# Reading the interface of a minibinder with a VOC domain protein

The surface in question belongs to a VOC domain-containing protein: a stretch of strands and a neighboring helix, rich in hydrophobic side chains and bordered by charged loops. A 76-residue minibinder covers it with its first two helices and the loop between them.

Target sequence: MTFIRRFDHVGITVSDLEAVTAFFVSLGLEADRKMAVEGEFLDTVIGMTDARTEIVMLRPPGGGTTLELSSFTRPDHLPGSPAAPANELGLRNVAFEVHDLQAAVDHAVVDGYGLVGGIGEYEGEWRMAYVRGPEGIIVSLAERIEK

Starting binder sequence: RSYQSRVFDIMADELGEEGSISFGAFNFVYHILQYLDDNPDVSAEEKQRLVDEMVEVLRKEGFSEEALAAVRAQFQ

Modelled complex:
């Protein structure tokens, strides 16, 4: 017997909702329309007074765990750690398996982003890279190498 | 395509740029839509009951009857 029934979603507080949404859409997630939420239920849950935030839900192809991007309009967001290295305590990344890692990395670079490190290869089986996306968000991308 | 995408389009259109929905109603609707998208084999009776519940939550949020009808139409 356990408390958790399923992994529902991961929440990410962002400043530029449109830019962060576009980044994840460029990687293949599908975005739902943005909506603003507020009210006493929100205030109770997040421990604030008179909070208002704009939400975009992002879904991966094939289903599964979603991302919830949230950009606070009341109160304003606090600064984050956009240069945080991989060993800074806290949530480190969100991770996806991709079809073509090099193409995804090249696309991110064209969009003005970069790698936290380099592209690694494990045993001829997998390639992986950490992309630092908008606002310092780290995305781990992995590709299974076809034999 | 997904029920969630189609219904969220309708909700966002109704709310416009300056409108908002209560977070409780947002979560209630989100979970119904996620359940329906994940469970295509649910009975027509259960599906209708969940759609009715979602529409009533949206009505209490002040959504227009036109928007509510559009939401229902997504499940036909």
């Amino acid at each position: 017997m356990t408390f958790i029934r399923r992994f529902d979603h991961v929440g990410i507080t962002v400043s530029d909702l449109e830019a962060v949404t576009a980044f994840f859409v460029s990687l293949g997630l599908e975005a739902d329309r943005k909506m603003a939420v507020e009210g006493e239920f929100l205030d109770t849950v997040i421990g604030m007074t008179d909070a208002r935030t704009e939400i975009v839900m992002l879904r991966p192809p094939g289903g599964g765990t979603t991302l919830e991007l949230s950009s606070f309009t009341r109160p304003d967001h606090l600064p984050g750690s956009p240069a945080a290295p991989a060993n800074e305590l806290g949530l480190r990344n969100v991770a996806f398996e991709v079809h073509d890692l090099q193409a995804a990395v090249d696309h991110a670079v064209v969009d003005g982003y970069g790698l936290v490190g380099g592209i690694g290869e494990y045993e001829g089986e997998w390639r992986m890279a950490y992309v630092r996306g908008p606002e310092g968000i780290i995305v781990s991308l992995a590709e299974r190498i076809e034999k | 395509r997904s029920y969630q995408s189609r219904v969220f389009d309708i909700m966002a259109d109704e709310l416009g740029e300056e409108g908002s929905i209560s977070f409780g109603a947002f979560n209630f609707v989100y979970h119904i839509l996620q359940y329906l998208d994940d469970n295509p084999d649910v009975s027509a009776e259960e599906k209708q009951r969940l759609v009715d519940e979602m529409v009533e939550v949206l009505r209490k949020e002040g959504f227009s009857e036109e928007a509510l009808a559009a939401v229902r139409a997504q499940f036909q």

Every structure and every effect on binding described here comes from computation, not from experiment. Each candidate carries one mutation in the binder and is compared with the parent sequence, the best design up to that point.

## 1. F26->L

Can leucine stand in for phenylalanine in the binder's second helix?

Result: F26->L ranks worse, and the parent sequence stays. F26 rests against the target's M35, V37, I55 and M57. Leucine no longer reaches M57, and the binder's F23 loses touch with target I55, so the smaller side chain probably underfills this hydrophobic patch. A backbone hydrogen bond from binder G19 to target R52 also disappears.

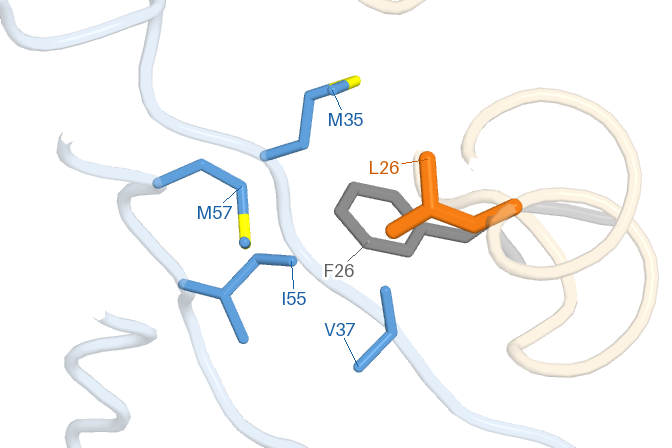
F26->L beside target M35, V37, I55 and M57, with the old side chain gray, the new one orange and the target's residues blue. In every panel, a dashed line is a polar contact in that particular model; only those that persist from model to model count as bonds in the text.

## 2. Q34->F

What does an aromatic ring do farther along that helix?

Result: Q34->F leaves computed binding about the same and is not kept. Glutamine's hydrogen bond to target R6 gives way to packing against R6 and G64, apparently an even trade. The G19 bond vanishes here too, which suggests it matters little.

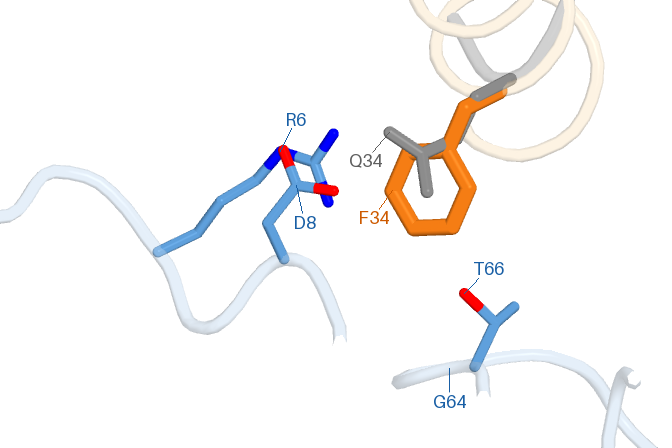
Q34->F near target R6, D8, G64 and T66.

## 3. F23->Y

Does a hydroxyl on the ring at the start of the second helix make a difference?

Result: F23->Y comes out ahead in the prediction and becomes the parent sequence. Tyrosine preserves phenylalanine's packing with target V37, F41, L42 and I55, along with the backbone hydrogen bond to E38. It adds a hydrogen bond to target E68, the likely source of the gain: the ring keeps its hydrophobic seat while its tip finds a polar partner. The G19 bond is again lost.

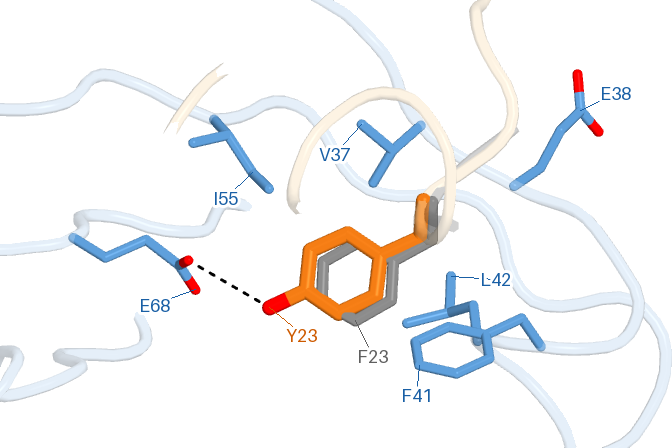
F23->Y among target V37, E38, F41, L42, I55 and E68.

## 4. Y30->R

How does a positive charge compare with tyrosine in the second helix?

Result: With Y30->R, computed binding goes up, and the mutation joins Y23 in the parent sequence. Tyrosine lies against target M57 and hydrogen-bonds to T66. Arginine gives up that bond but keeps M57 and forms a salt bridge with target D8. A long aliphatic stem with a charged tip seems well suited to a spot where a methionine and an aspartate are both in reach.

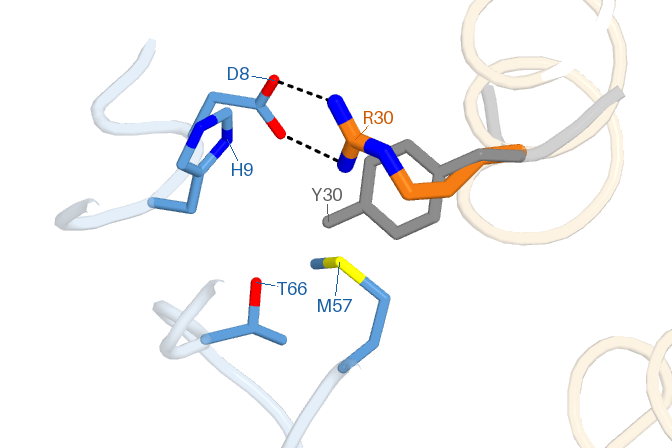
Y30->R with target D8, H9, M57 and T66.

## 5. S2->L

What happens when leucine replaces serine near the binder's N terminus?

Result: S2->L ranks about level with the parent sequence, which is retained. The hydrogen bond to target R59 becomes a packing contact, while binder S5 picks up hydrogen bonds to target D32 and R59. These changes may simply offset one another.

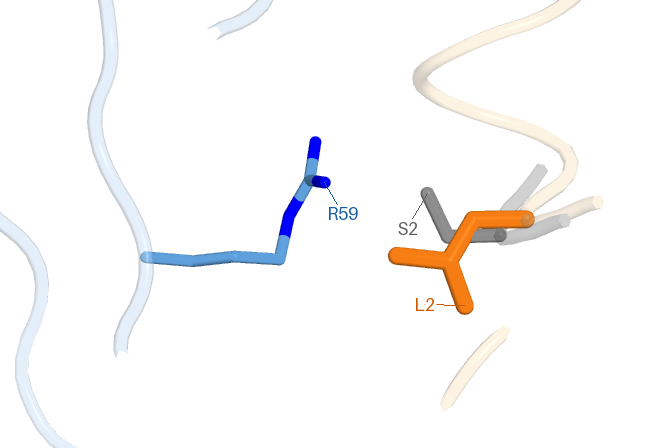
S2->L next to target R59.

## 6. R30->F

How does phenylalanine fare at position 30?

Result: R30->F is a far poorer predicted binder and is discarded. The ring still meets target M57, but the salt bridge with D8 is gone, and new packing between binder H31 and D8 does not compensate. Unlike arginine or the original tyrosine, phenylalanine offers no polar group to this partly polar site, which may explain the size of the drop.

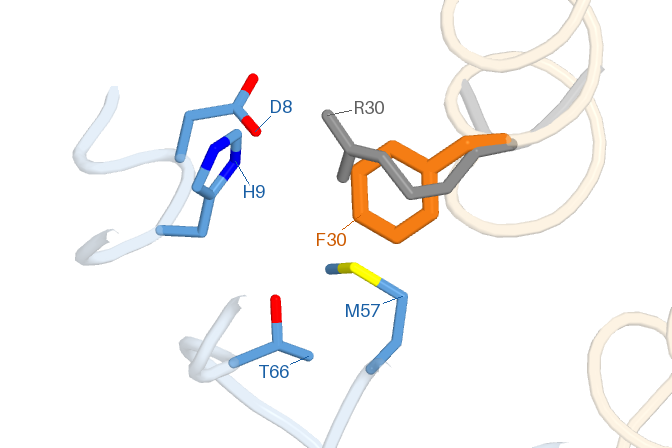
R30->F with target D8, H9, M57 and T66.

## 7. S5->V

Does valine suit the beginning of the first helix?

Result: S5->V comes out behind in the prediction, so serine stays. Both side chains only graze target E30, D32 and R59, and the contacts do not explain the loss. Valine branches at its beta carbon, a shape that helices tend to accommodate poorly.

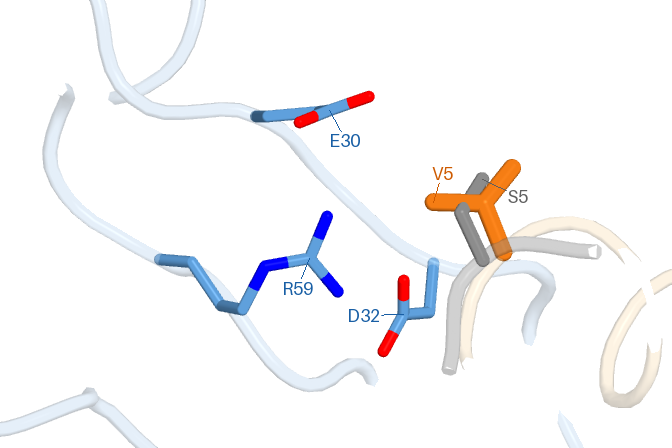
S5->V near target E30, D32 and R59.

## 8. S20->E

What does a negative charge do in the loop between the helices?

Result: Computed binding goes down sharply with S20->E, and the parent sequence stands. Serine nestles against target A36 and E38 and hydrogen-bonds to E38. Glutamate keeps the packing and gains a salt bridge with target R52, but it loses the hydrogen bond and brings its charge close to that of E38. The repulsion and the lost bond probably outweigh the new pairing.

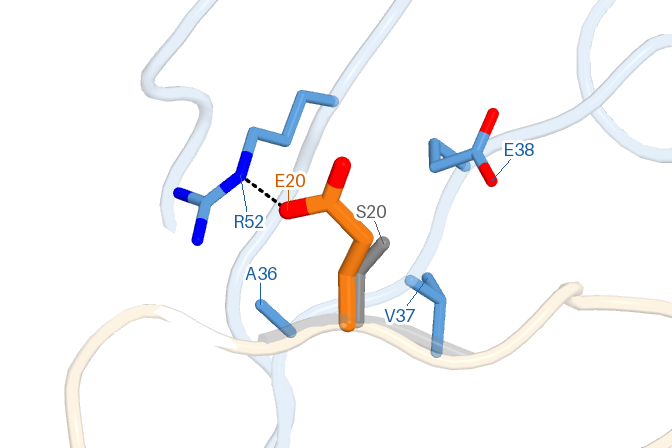
S20->E beside target A36, V37, E38 and R52.

## 9. Q34->R

What does arginine bring to position 34?

Result: Q34->R makes no clear difference to predicted binding and is not adopted. In the current parent sequence, Q34 only brushes target R6 and D8. Arginine forms a salt bridge with D8 and hydrogen bonds to the backbone of D8 and G64. Why these bring no gain is unclear, although binder R30 already pairs with D8 and target R6 carries a like charge.

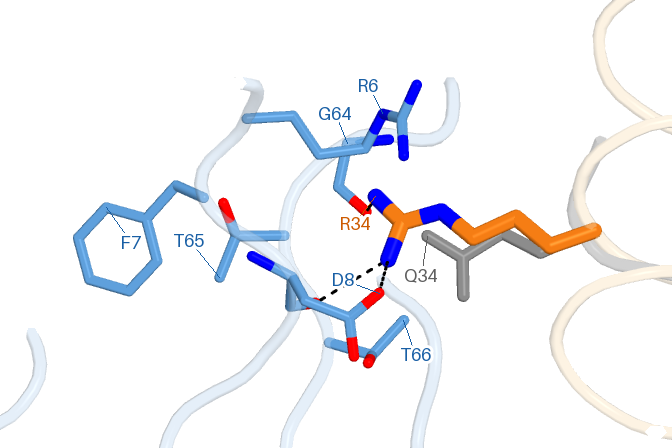
Q34->R near target R6, D8, G64 and T66.

## 10. S5->I

How does isoleucine behave at position 5?

Result: S5->I ranks worse and is set aside. Isoleucine packs against target E30 and R59, which serine hardly reaches, so more contact does not guarantee a better prediction. Like valine, it is beta-branched and may sit awkwardly in the helix.

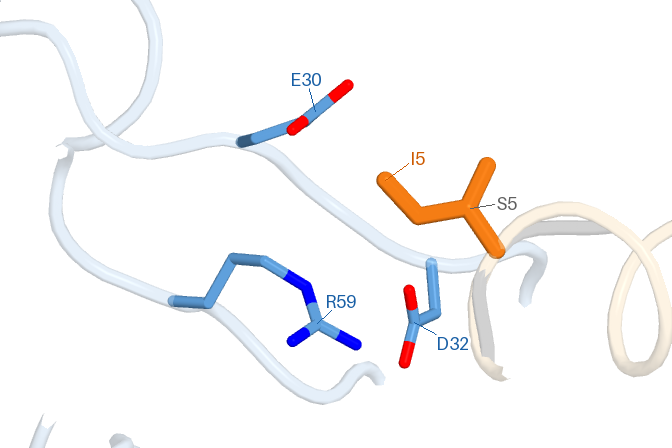
S5->I near target E30, D32 and R59.

## 11. S22->D

What is the effect of aspartate just before the second helix?

Result: The S22->D candidate is predicted to bind more tightly and becomes the parent sequence, now carrying Y23, R30 and D22. Serine skims target E38, and aspartate makes only glancing contact with E38, G39, E40 and F41, so direct contacts do not account for the gain. Aspartate often stabilizes the start of a helix and may do so here. Elsewhere, binder Q34 regains its hydrogen bond to target R6.

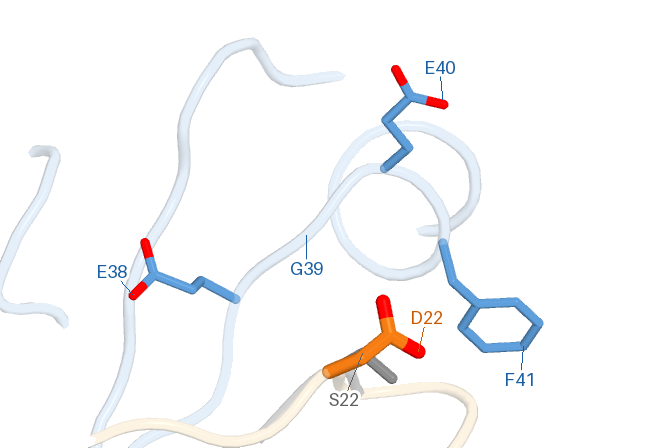
S22->D near target E38, G39, E40 and F41.

## 12. S5->F

What about an aromatic side chain at position 5?

Result: S5->F neither rises nor falls appreciably in the prediction, and serine remains. The ring lies at the fringe of target E30, A31, D32 and R59. Salt bridges appear from binder R1 to target E30 and from binder D9 to target R33, while the Q34 bond to R6 is lost. Since this large hydrophobic residue is tolerated, branching is a likelier problem than bulk for valine and isoleucine.

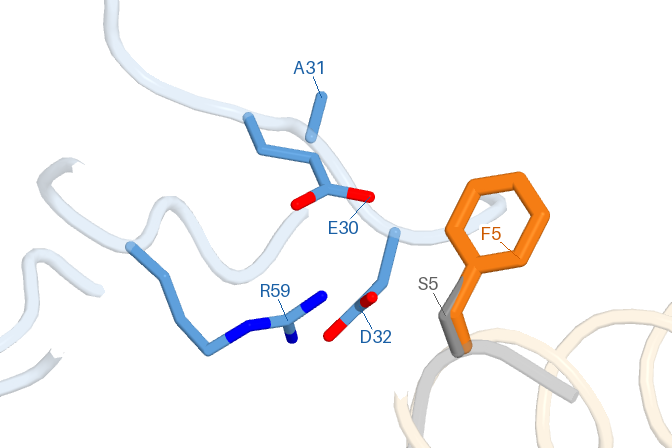
S5->F near target E30, A31, D32 and R59.

## 13. Y23->T

Can a smaller hydroxyl-bearing residue take tyrosine's place?

Result: Y23->T is a poorer predicted binder, so tyrosine is kept. Threonine holds the backbone bond to target E38 and still touches F41 and L42, but it falls short of V37, I55 and E68. Binder F26 also loses target M57. The hydroxyl seems useful only on a side chain long enough to deliver it.

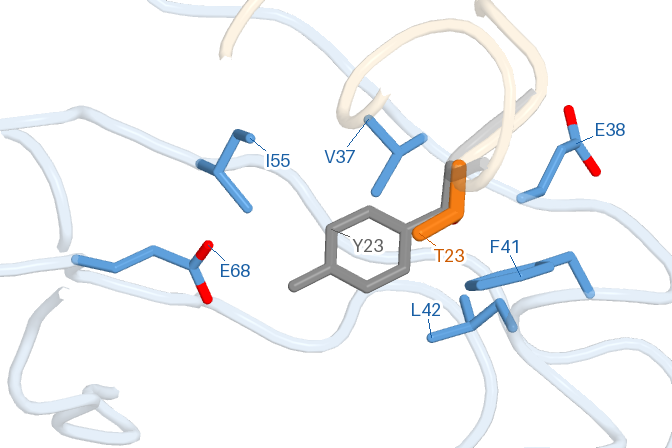
Y23->T among target V37, E38, F41, L42, I55 and E68.

## 14. F8->I

Is an aliphatic side chain equivalent to a ring in the first helix?

Result: Computed binding goes down with F8->I, which is not carried forward. Isoleucine keeps phenylalanine's contacts with target D32 and M35 and adds R33. The losses lie in the binder's second helix, where Y23 leaves target I55, F26 leaves M57 and Q34 drops its bond to R6. F8 may therefore help position that helix.

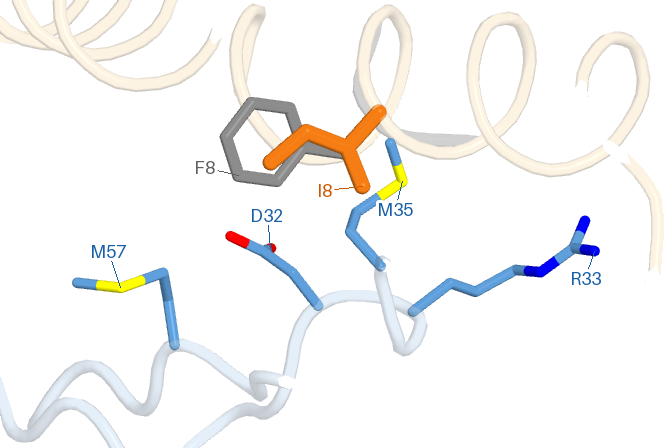
F8->I beside target D32, R33, M35 and M57.

## 15. Y23->R

How does arginine compare with tyrosine at position 23?

Result: Y23->R comes out behind in the prediction, leaving the parent sequence unchanged. Arginine forms a salt bridge with target E68 and retains V37, F41, L42 and the backbone bond to E38. As with threonine, however, contact with I55 is lost and binder F26 parts from target M57. Filling this hydrophobic site with a ring appears to count for more than pairing charges.

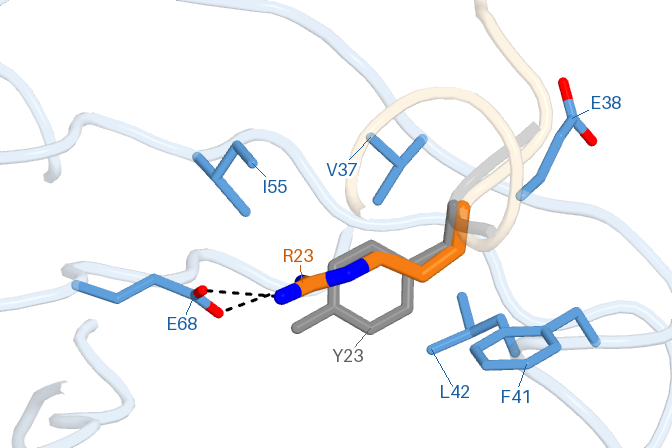
Y23->R among target V37, E38, F41, L42, I55 and E68.

## 16. R30->N

What does a short, neutral, polar residue do at position 30?

Result: R30->N is predicted to bind more weakly, and arginine stays. Asparagine makes no salt bridge with target D8 and scarcely meets M57. Binder Q4 gains packing with target D32, while Q34 loses its bond to R6. The drop is smaller than with phenylalanine, perhaps because a polar group is less out of place near D8.

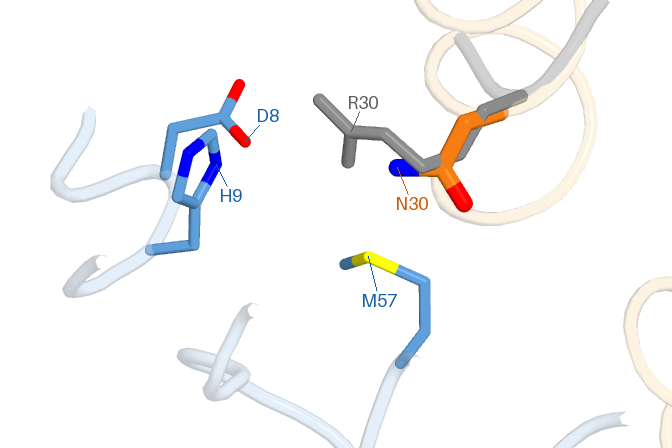
R30->N with target D8, H9 and M57.

## 17. G24->E

What follows when glycine in the second helix becomes glutamate?

Result: G24->E ranks worse and is dropped. Glycine has only slight contact with target F41, whereas glutamate presses against it. A carboxylate beside a hydrophobic ring may lose hydration without gaining a charged partner.

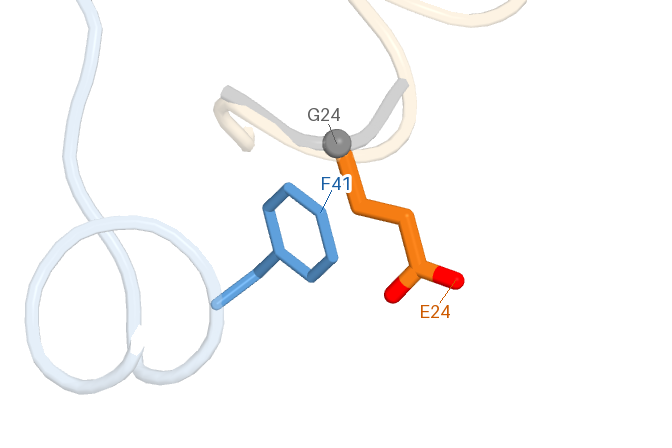
G24->E next to target F41.

## 18. I21->R

How does the connecting loop respond to arginine in place of isoleucine?

Result: I21->R falls far behind in the prediction and is not kept. The backbone hydrogen bonds to target A36 and E38 survive, so the residue's own contacts do not explain the drop. Binder F26 loses target M57, and Q34 loses its bond to R6. Isoleucine may support the binder's own hydrophobic packing, which a charge would disturb.

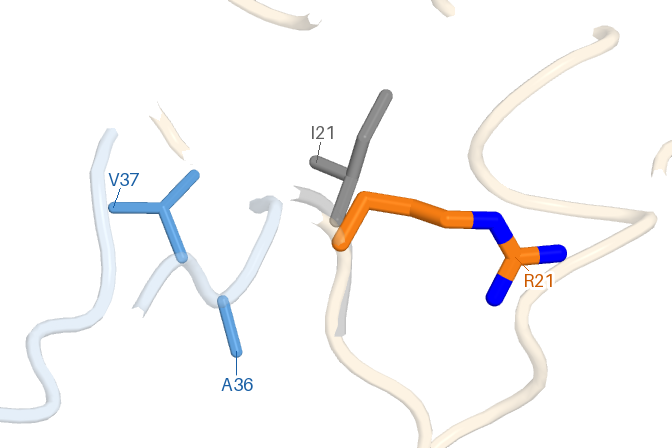
I21->R beside target A36 and V37.

## The resulting design

The best design overall is candidate 11, S22->D + F23->Y + Y30->R. It ranks far better than the starting binder, and its interface is predicted with confidence.

Final binder sequence: RSYQSRVFDIMADELGEEGSIDYGAFNFVRHILQYLDDNPDVSAEEKQRLVDEMVEVLRKEGFSEEALAAVRAQFQ

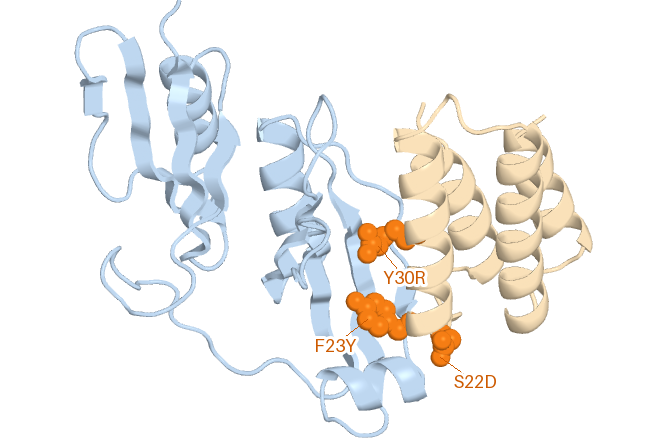
The whole final complex, with the target pale blue, the binder pale orange and the side chains that differ from the start as orange spheres.

## What this target wants from a binder

The predictions favor aromatic rings at binder positions 8, 23 and 26, over the hydrophobic surface formed by target M35, V37, F41, L42, I55 and M57. Tyrosine does best at 23, where it also reaches target E68. At 30 they favor arginine, which spans target M57 and D8.

In the connecting loop, whose backbone pairs with target A36 and E38, the preferred residues are serine at 20, isoleucine at 21 and aspartate at 22. Positions 2 and 34 tolerate the substitutions tried, with no predicted gain.

The predictions argue against replacing the central rings with nonaromatic side chains, removing the charge at 30, placing glutamate at 20 or 24, putting arginine at 21, and using beta-branched residues at 5. A new salt bridge is not enough by itself: the favored one comes with the hydrophobic packing intact.